Interviewer: The target is a Ppx/GppA phosphatase domain-containing protein from Burkholderiales, possibly just one domain of it: MALQRPSTPKRRSLPAAARPDPRREMLRDGLRQTVDHLKQRRADLIDAGTIADYVALNWLEWHGGSLRLTIVGGNVCKQMAPAAPTS

The starting binder is a nanobody, numbered sequentially along its chain: QVQLQESGGGLVQAGGSLRLSCTVSGRTFSTAVMGWFRQAAGKGREFVAAMLWSLGTTYHTDSVKGRFTISKDSAKNTMYLQMNSLKPEDTAVYYCAHQNSAQSLTDEELFKNWGQGTQVTVSS

Computed backbone of the complex, before any changes:
């Protein structure tokens, strides 16, 4: 018997465009906490790379040198599912 | 603590250029903001430019935008302010400053550590 390569189930992976971006999902999940830190004037608790990524996504913006939530970021916060309340 | 030392000030003709340096000693910070402020004689201290240290994000006040450029050399723990097309209105004592927060790049109250200042004089 020739060595058979497994093939078929692995080749039916989801299209790349349908898979969530893990970094974007992490950023989405963290956006409300980030906004809460900003409201409490605790931006020292926000990682600089996270700030840069939110600005690049246009979820936060620098306005007059201050960081604020954009309309797009506000919509992301409104559309987030709450943390799964299963227990 | 963070300690800051400015250098590079002096007398320069209008239209000229000058580069200020700010050497940083003490803890380096991934979220630190470094900034330049200036104070003309008889006036309040005003924001000039700032940089989010770890990422290089910068912001310049409108009156210096296109003429001044903030930058850094991380290996030397040094921030720079390149000042081009200088005007007599740019005459001031220039201060570098540091804050641990990214809450605002421009809010003077958030900058807790300051250098001693360096005089820049722009003659006509």
């Amino acid at each position: 018997m020739a060595l058979q390569r497994p093939s078929t189930p692995k080749r039916r992976s989801l299209p790349a465009a349908a898979r969530p971006d893990p970094r974007r999902e992490m950023l989405r999940d963290g956006l409300r906490q980030t906004v809460d830190h900003l409201k409490q004037r605790r931006a020292d608790l926000i990682d600089a790379g996270t700030i840069a990524d939110y600005v690049a996504l246009n979820w936060l913006e620098w306005h007059g040198g201050s960081l604020r939530l954009t309309i797009v970021g506000g919509n992301v916060c409104k559309q987030m599912a709450p943390a799964a309340p299963t227990s | 603590q963070v300690q800051l030392q400015e250098s590079g000030g002096g007398l320069v003709q209008a239209g000229g250029s000058l580069r200020l340096s700010c050497t940083v000693s003490g803890r380096t910070f991934s979220t630190a903001v470094m900034g330049w402020f200036r104070q003309a004689a008889g006036k309040g201290r005003e924001f000039v430019a700032a940089m989010l240290w770890s990422l290089g994000t910068t912001y310049h006040t409108d009156s210096v935008k296109g003429r001044f450029t903030i930058s850094k050399d991380s290996a030397k723990n040094t921030m720079y302010l390149q000042m081009n097309s200088l005007k007599p209105e740019d005459t001031a004592v220039y201060y570098c400053a540091h804050q641990n927060s990214a809450q605002s790049l421009t809010d003077e109250e958030l900058f807790k550590n300051w250098g001693q200042g360096t005089q820049v004089t722009v003659s006509s």

Where do they meet?

Designer: The target offers helical residues, including L38, A43, D44, A48 and I51, loop residues such as R41, G64 and G65, and strand residues W62, S66 and L67. The nanobody's CDR3 loop makes most of the contacts, including a salt bridge from its D107 to target R41. All structures and outcomes here are a model's predictions, plausible but never measured.

Interviewer: The first round is S101Y+Q103I, in CDR3. S101 grazes target A43 and D44, while Q103 hydrogen-bonds to the backbone of target L38 and A43 and rests against R41 and A43.

Designer: The pair is predicted to be damaging, leaving no reliable placement. Isoleucine cannot make glutamine's side-chain hydrogen bonds, and tyrosine may crowd its neighbours; either could be responsible.

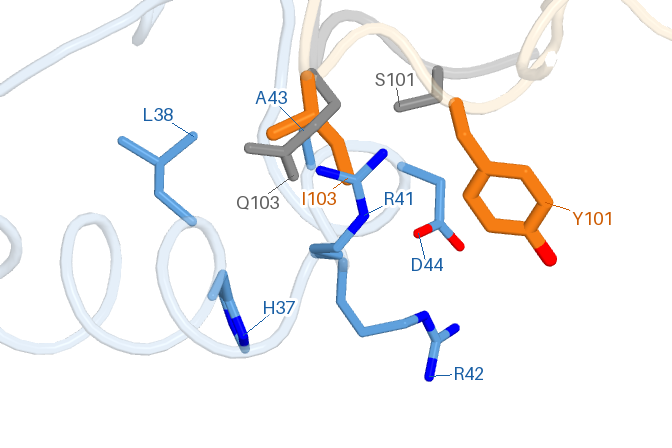
S101Y+Q103I overlaid on the earlier pose near target L38, R41, A43 and D44, with old side chains gray, new ones orange and target residues blue. The close-ups each come from a single predicted structure, whose polar contacts are dashed; the text goes by what most predictions agree on, which may be fewer bonds.

Interviewer: What about L105P? This CDR3 leucine lies against target W62 and G65, pairing backbone to backbone with G65.

Designer: The nanobody is less likely to bind, by the model, and its position becomes uncertain. Proline lacks a backbone NH and leucine's reach, so both the pairing and the packing may suffer.

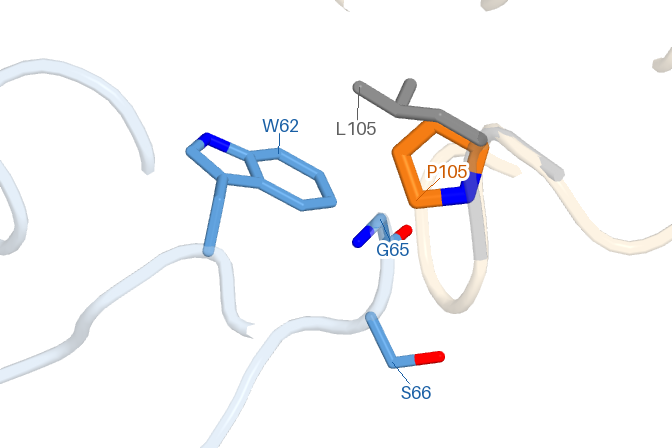
L105P overlaid on the earlier pose beside target W62, G65 and S66.

Interviewer: Next door, S104 touches and hydrogen-bonds to target S66. How does S104D fare?

Designer: It is predicted to be tolerated, with no real gain, so the reference stays. Aspartate keeps the bond, probably because it too is short and polar. Binder A102 gains contact with target W62, and Q103 with L38 and L67.

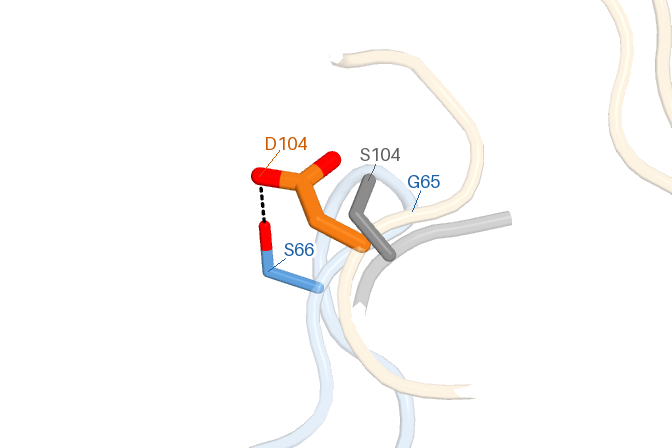
S104D beside target G65 and S66.

Interviewer: Then A102W, where the CDR3 alanine only skims target A43, I51, W62 and L67.

Designer: The modelled interface improves, making this the reference. Tryptophan settles against A43 and I51, plausibly covering nonpolar surface that alanine leaves open.

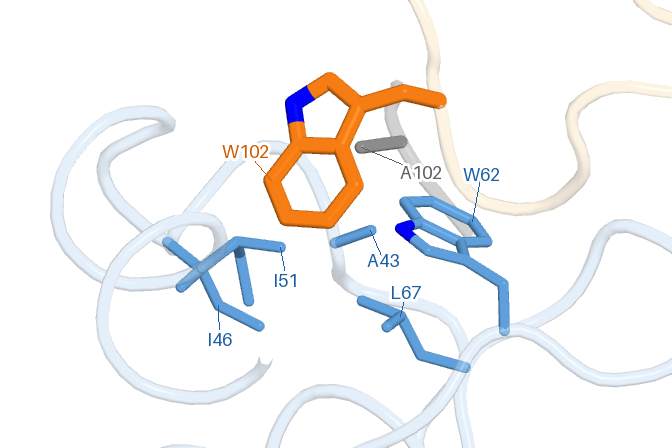
A102W among target A43, I51, W62 and L67.

Interviewer: In this reference, S104 only brushes target G65 and S66. What does S104A do?

Designer: It underperforms in silico, with no dependable pose. Since aspartate was tolerated earlier, a small polar group may matter here, though such faint contacts leave that uncertain.

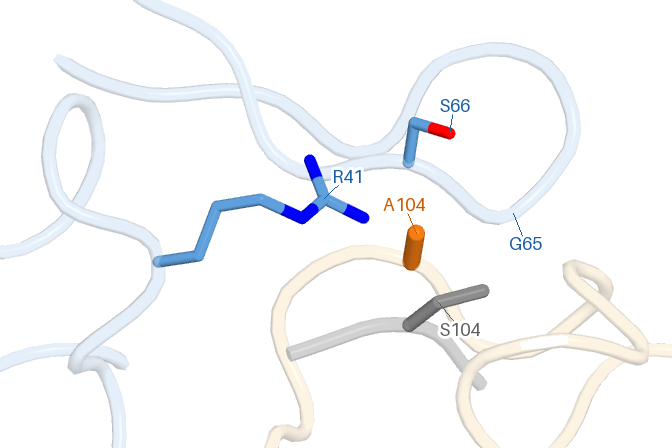
S104A near target R41, G65 and S66.

Interviewer: And S104N+T106S? That same serine changes along with CDR3's T106, which lightly touches target G64 and G65.

Designer: Together they are predicted to impair binding, and the model cannot place the nanobody firmly. Both remain polar, so polarity alone seems insufficient, but their effects cannot be separated.

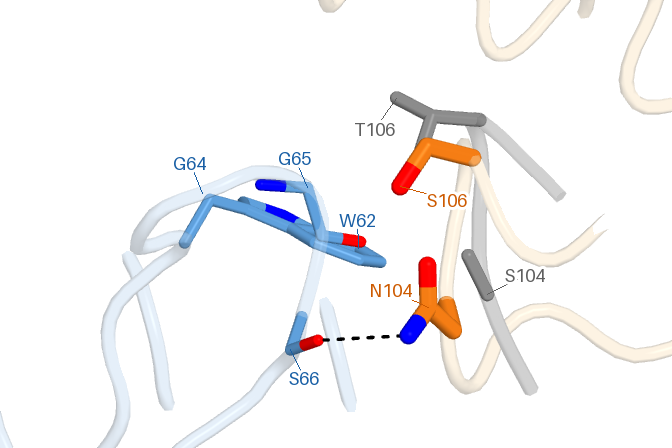
S104N+T106S near target W62, G64, G65 and S66.

Interviewer: Now L52I+S54G+L105H. In CDR2, L52 leans on target W62 and S54 grazes A48. L105 still holds W62 and G65.

Designer: The modelled interface deteriorates sharply, and no clear pose survives. Altering both leucines may spoil the nonpolar cover over W62, while glycine could loosen CDR2.

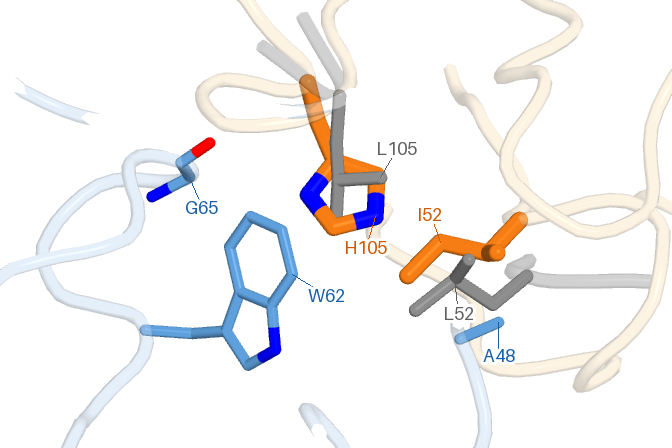
L52I and L105H near target A48, W62 and G65.

Interviewer: What happens with S101N, where the serine currently has no lasting contact with the target?

Designer: It is predicted to be advantageous and joins W102 in the reference. Asparagine hydrogen-bonds to the target's R41 backbone and to D44, which it also rests against. Binder Q103 gains a backbone pairing with target L67. The amide likely reaches polar partners that serine cannot.

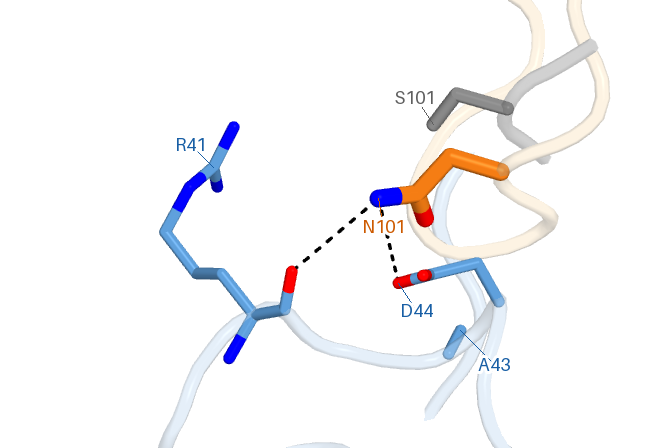
S101N beside target R41, A43 and D44.

Interviewer: Back in CDR2, S54T changes the serine at the edge of target A48.

Designer: Predicted binding is essentially unchanged, so the serine stays. Threonine makes no persistent contact, suggesting that this position contributes little directly.

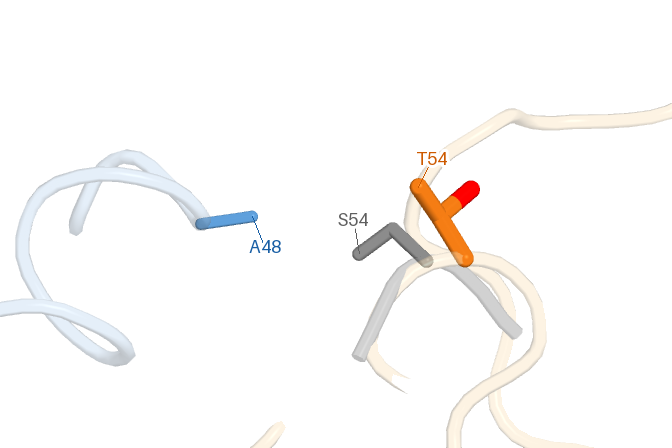
S54T near target A48.

Interviewer: And Y59E? This CDR2 tyrosine lies over target G64 and G65.

Designer: Binding becomes less likely, by the model. Glutamate keeps the G65 contact but loses G64. Glycines leave their backbone exposed, and a flat ring probably covers it better than a flexible, charged chain.

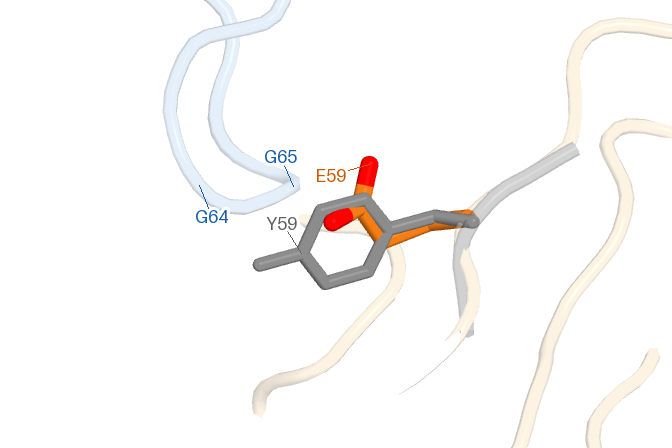
Y59E beside target G64 and G65.

Interviewer: CDR3's L110 makes only glancing contact with target R41. What comes of L110V?

Designer: It is predicted to be severely damaging. Valine still grazes R41, but binder N101 loses its hydrogen bond to target D44, and Q103 loses its L38 packing and L67 pairing. The leucine may support the loop's shape, so its effect could be indirect.

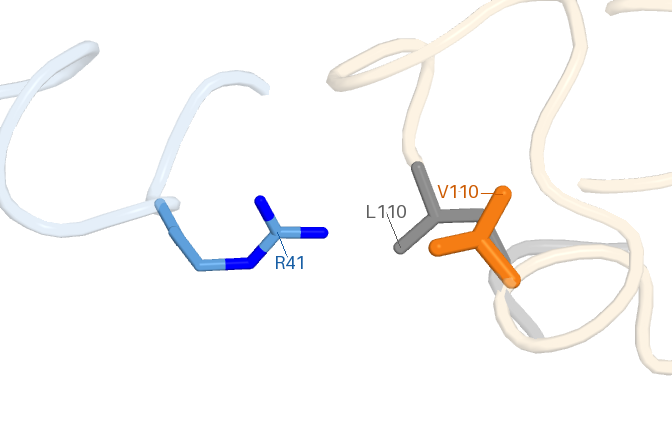
L110V near target R41.

Interviewer: Next is L52Y+S104I+L105I. Both leucines contact target W62, L105 also pairs with G65, and S104 skims G65 and S66.

Designer: The combination underperforms badly in silico, without a trustworthy placement. Isoleucines branch close to the backbone and may distort CDR3, or tyrosine may crowd W62. No single substitution can be blamed.

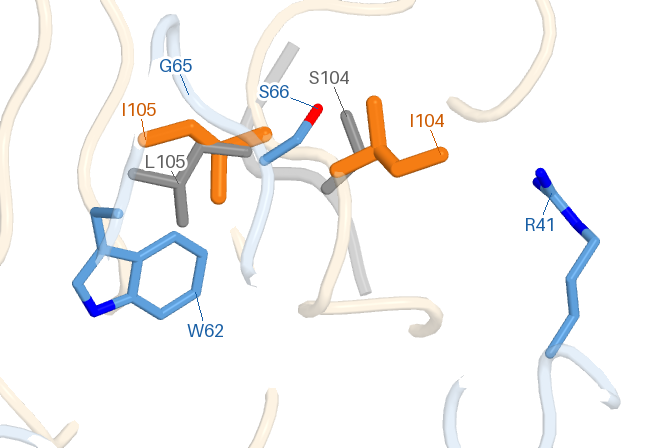
S104I and L105I near target R41, W62, G65 and S66.

Interviewer: How about Y59H+S104K, replacing the ring on target G64 and G65 and the serine near S66?

Designer: The nanobody is far less likely to bind, by the model, which finds no settled arrangement. Histidine may cover the glycines less well, and lysine adds length and positive charge near target R41. Either might contribute.

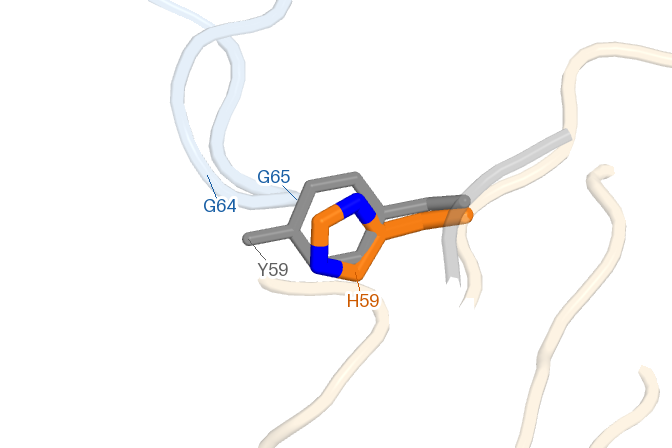
Y59H beside target G64 and G65.

Interviewer: L110W returns to the leucine that brushes target R41.

Designer: The modelled interface deteriorates. Tryptophan does press against R41, and binder E109 gains a salt bridge to it. However, binder Y59 loses target G65, N101 its bond to the R41 backbone, and Q103 its L38 contact. With valine also unfavorable, leucine's particular shape seems to suit the loop.

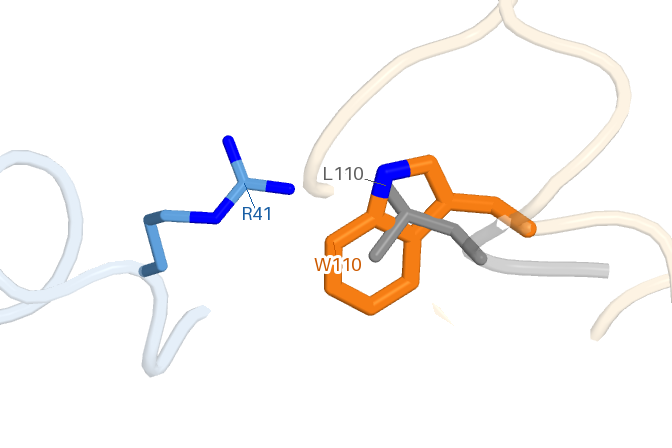
L110W beside target R41.

Interviewer: Then W102A+Q103N. W102 now sits against target A48, I51 and W62. Q103 hydrogen-bonds to the backbone of target L38 and A43, contacts both and R41, and pairs with L67.

Designer: This outperforms the reference in silico and replaces it. Alanine makes only light contacts, while N103 keeps glutamine's interactions and adds a hydrogen bond to the target's R42 backbone. Binder N101 trades target D44 for the A43 backbone, and L55 gains A48. The shorter amide may fit more snugly, with alanine making room, but neither substitution is tested alone here.

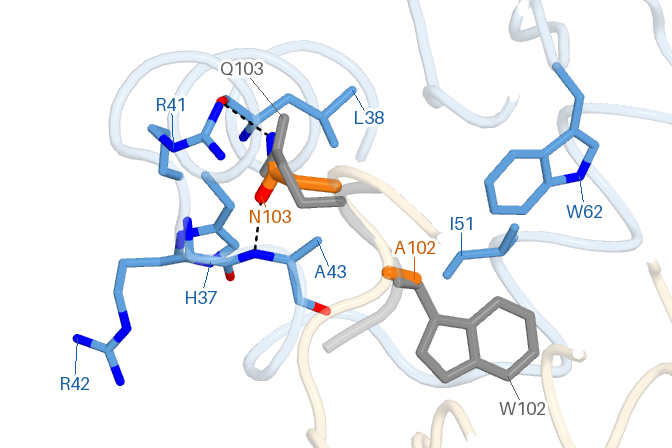
W102A+Q103N among target L38, R41, R42, A43, I51 and W62.

Interviewer: What of T31P+M34L+T57V? In CDR1, T31 skims target D44, I46 and A48, and M34 has no consistent target contact. CDR2's T57 rests on target W62.

Designer: The set is predicted to improve binding and is carried forward. P31 nestles against D44 and A48, V57 stays on W62, and L34 still lacks steady contact. Binder S30 gains a hydrogen bond to the A48 backbone. Proline may stiffen CDR1, and valine may suit the aromatic ring better, but the credit belongs to the group.

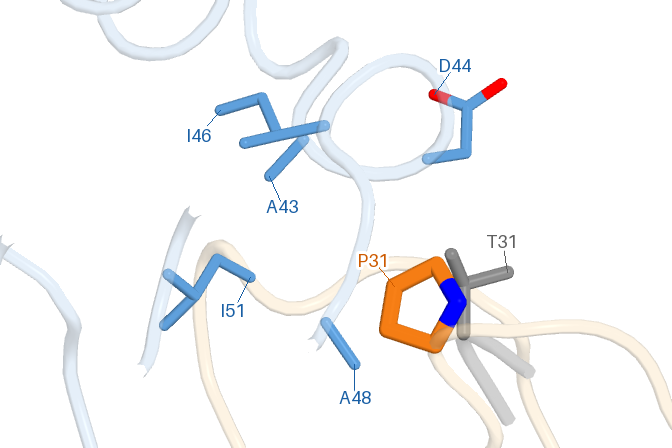
T31P near target A43, D44, I46, A48 and I51.

Interviewer: Which design comes out best overall?

Designer: That last one, which far outperforms the start in silico and has a confidently modelled interface. It carries T31P+M34L+T57V+S101N+Q103N, with alanine back at 102: QVQLQESGGGLVQAGGSLRLSCTVSGRTFSPAVLGWFRQAAGKGREFVAAMLWSLGVTYHTDSVKGRFTISKDSAKNTMYLQMNSLKPEDTAVYYCAHQNNANSLTDEELFKNWGQGTQVTVSS

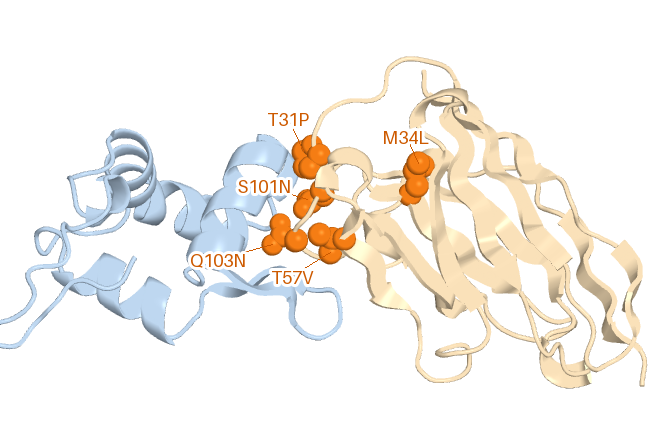
The final complex, with the target pale blue, the binder pale orange and side chains that differ from the start as orange spheres.

Interviewer: So what does this target want from a binder?

Designer: The predictions favor short amides at binder positions 101 and 103, hydrogen-bonding to the target's backbone at L38 and from R41 to A43. CDR3 also pairs its backbone with the target, N103 with L67 and L105 with G65, while the acidic D107 meets target R41.

Around target W62, they favor nonpolar side chains: binder L52, V57 and L105. The ring of binder Y59 covers the target's glycines. At target A48, binder P31 and L55 pack, and S30 hydrogen-bonds to its backbone and to neighbouring D47.

They also favor keeping 104 small and polar, as serine or aspartate, and keeping leucine at 110 despite its slight contact. Bulk at 102 helps in one setting but is dispensable in the best design. The substitutions to avoid are proline at 105, glutamate at 59, alanine at 104, and valine or tryptophan at 110.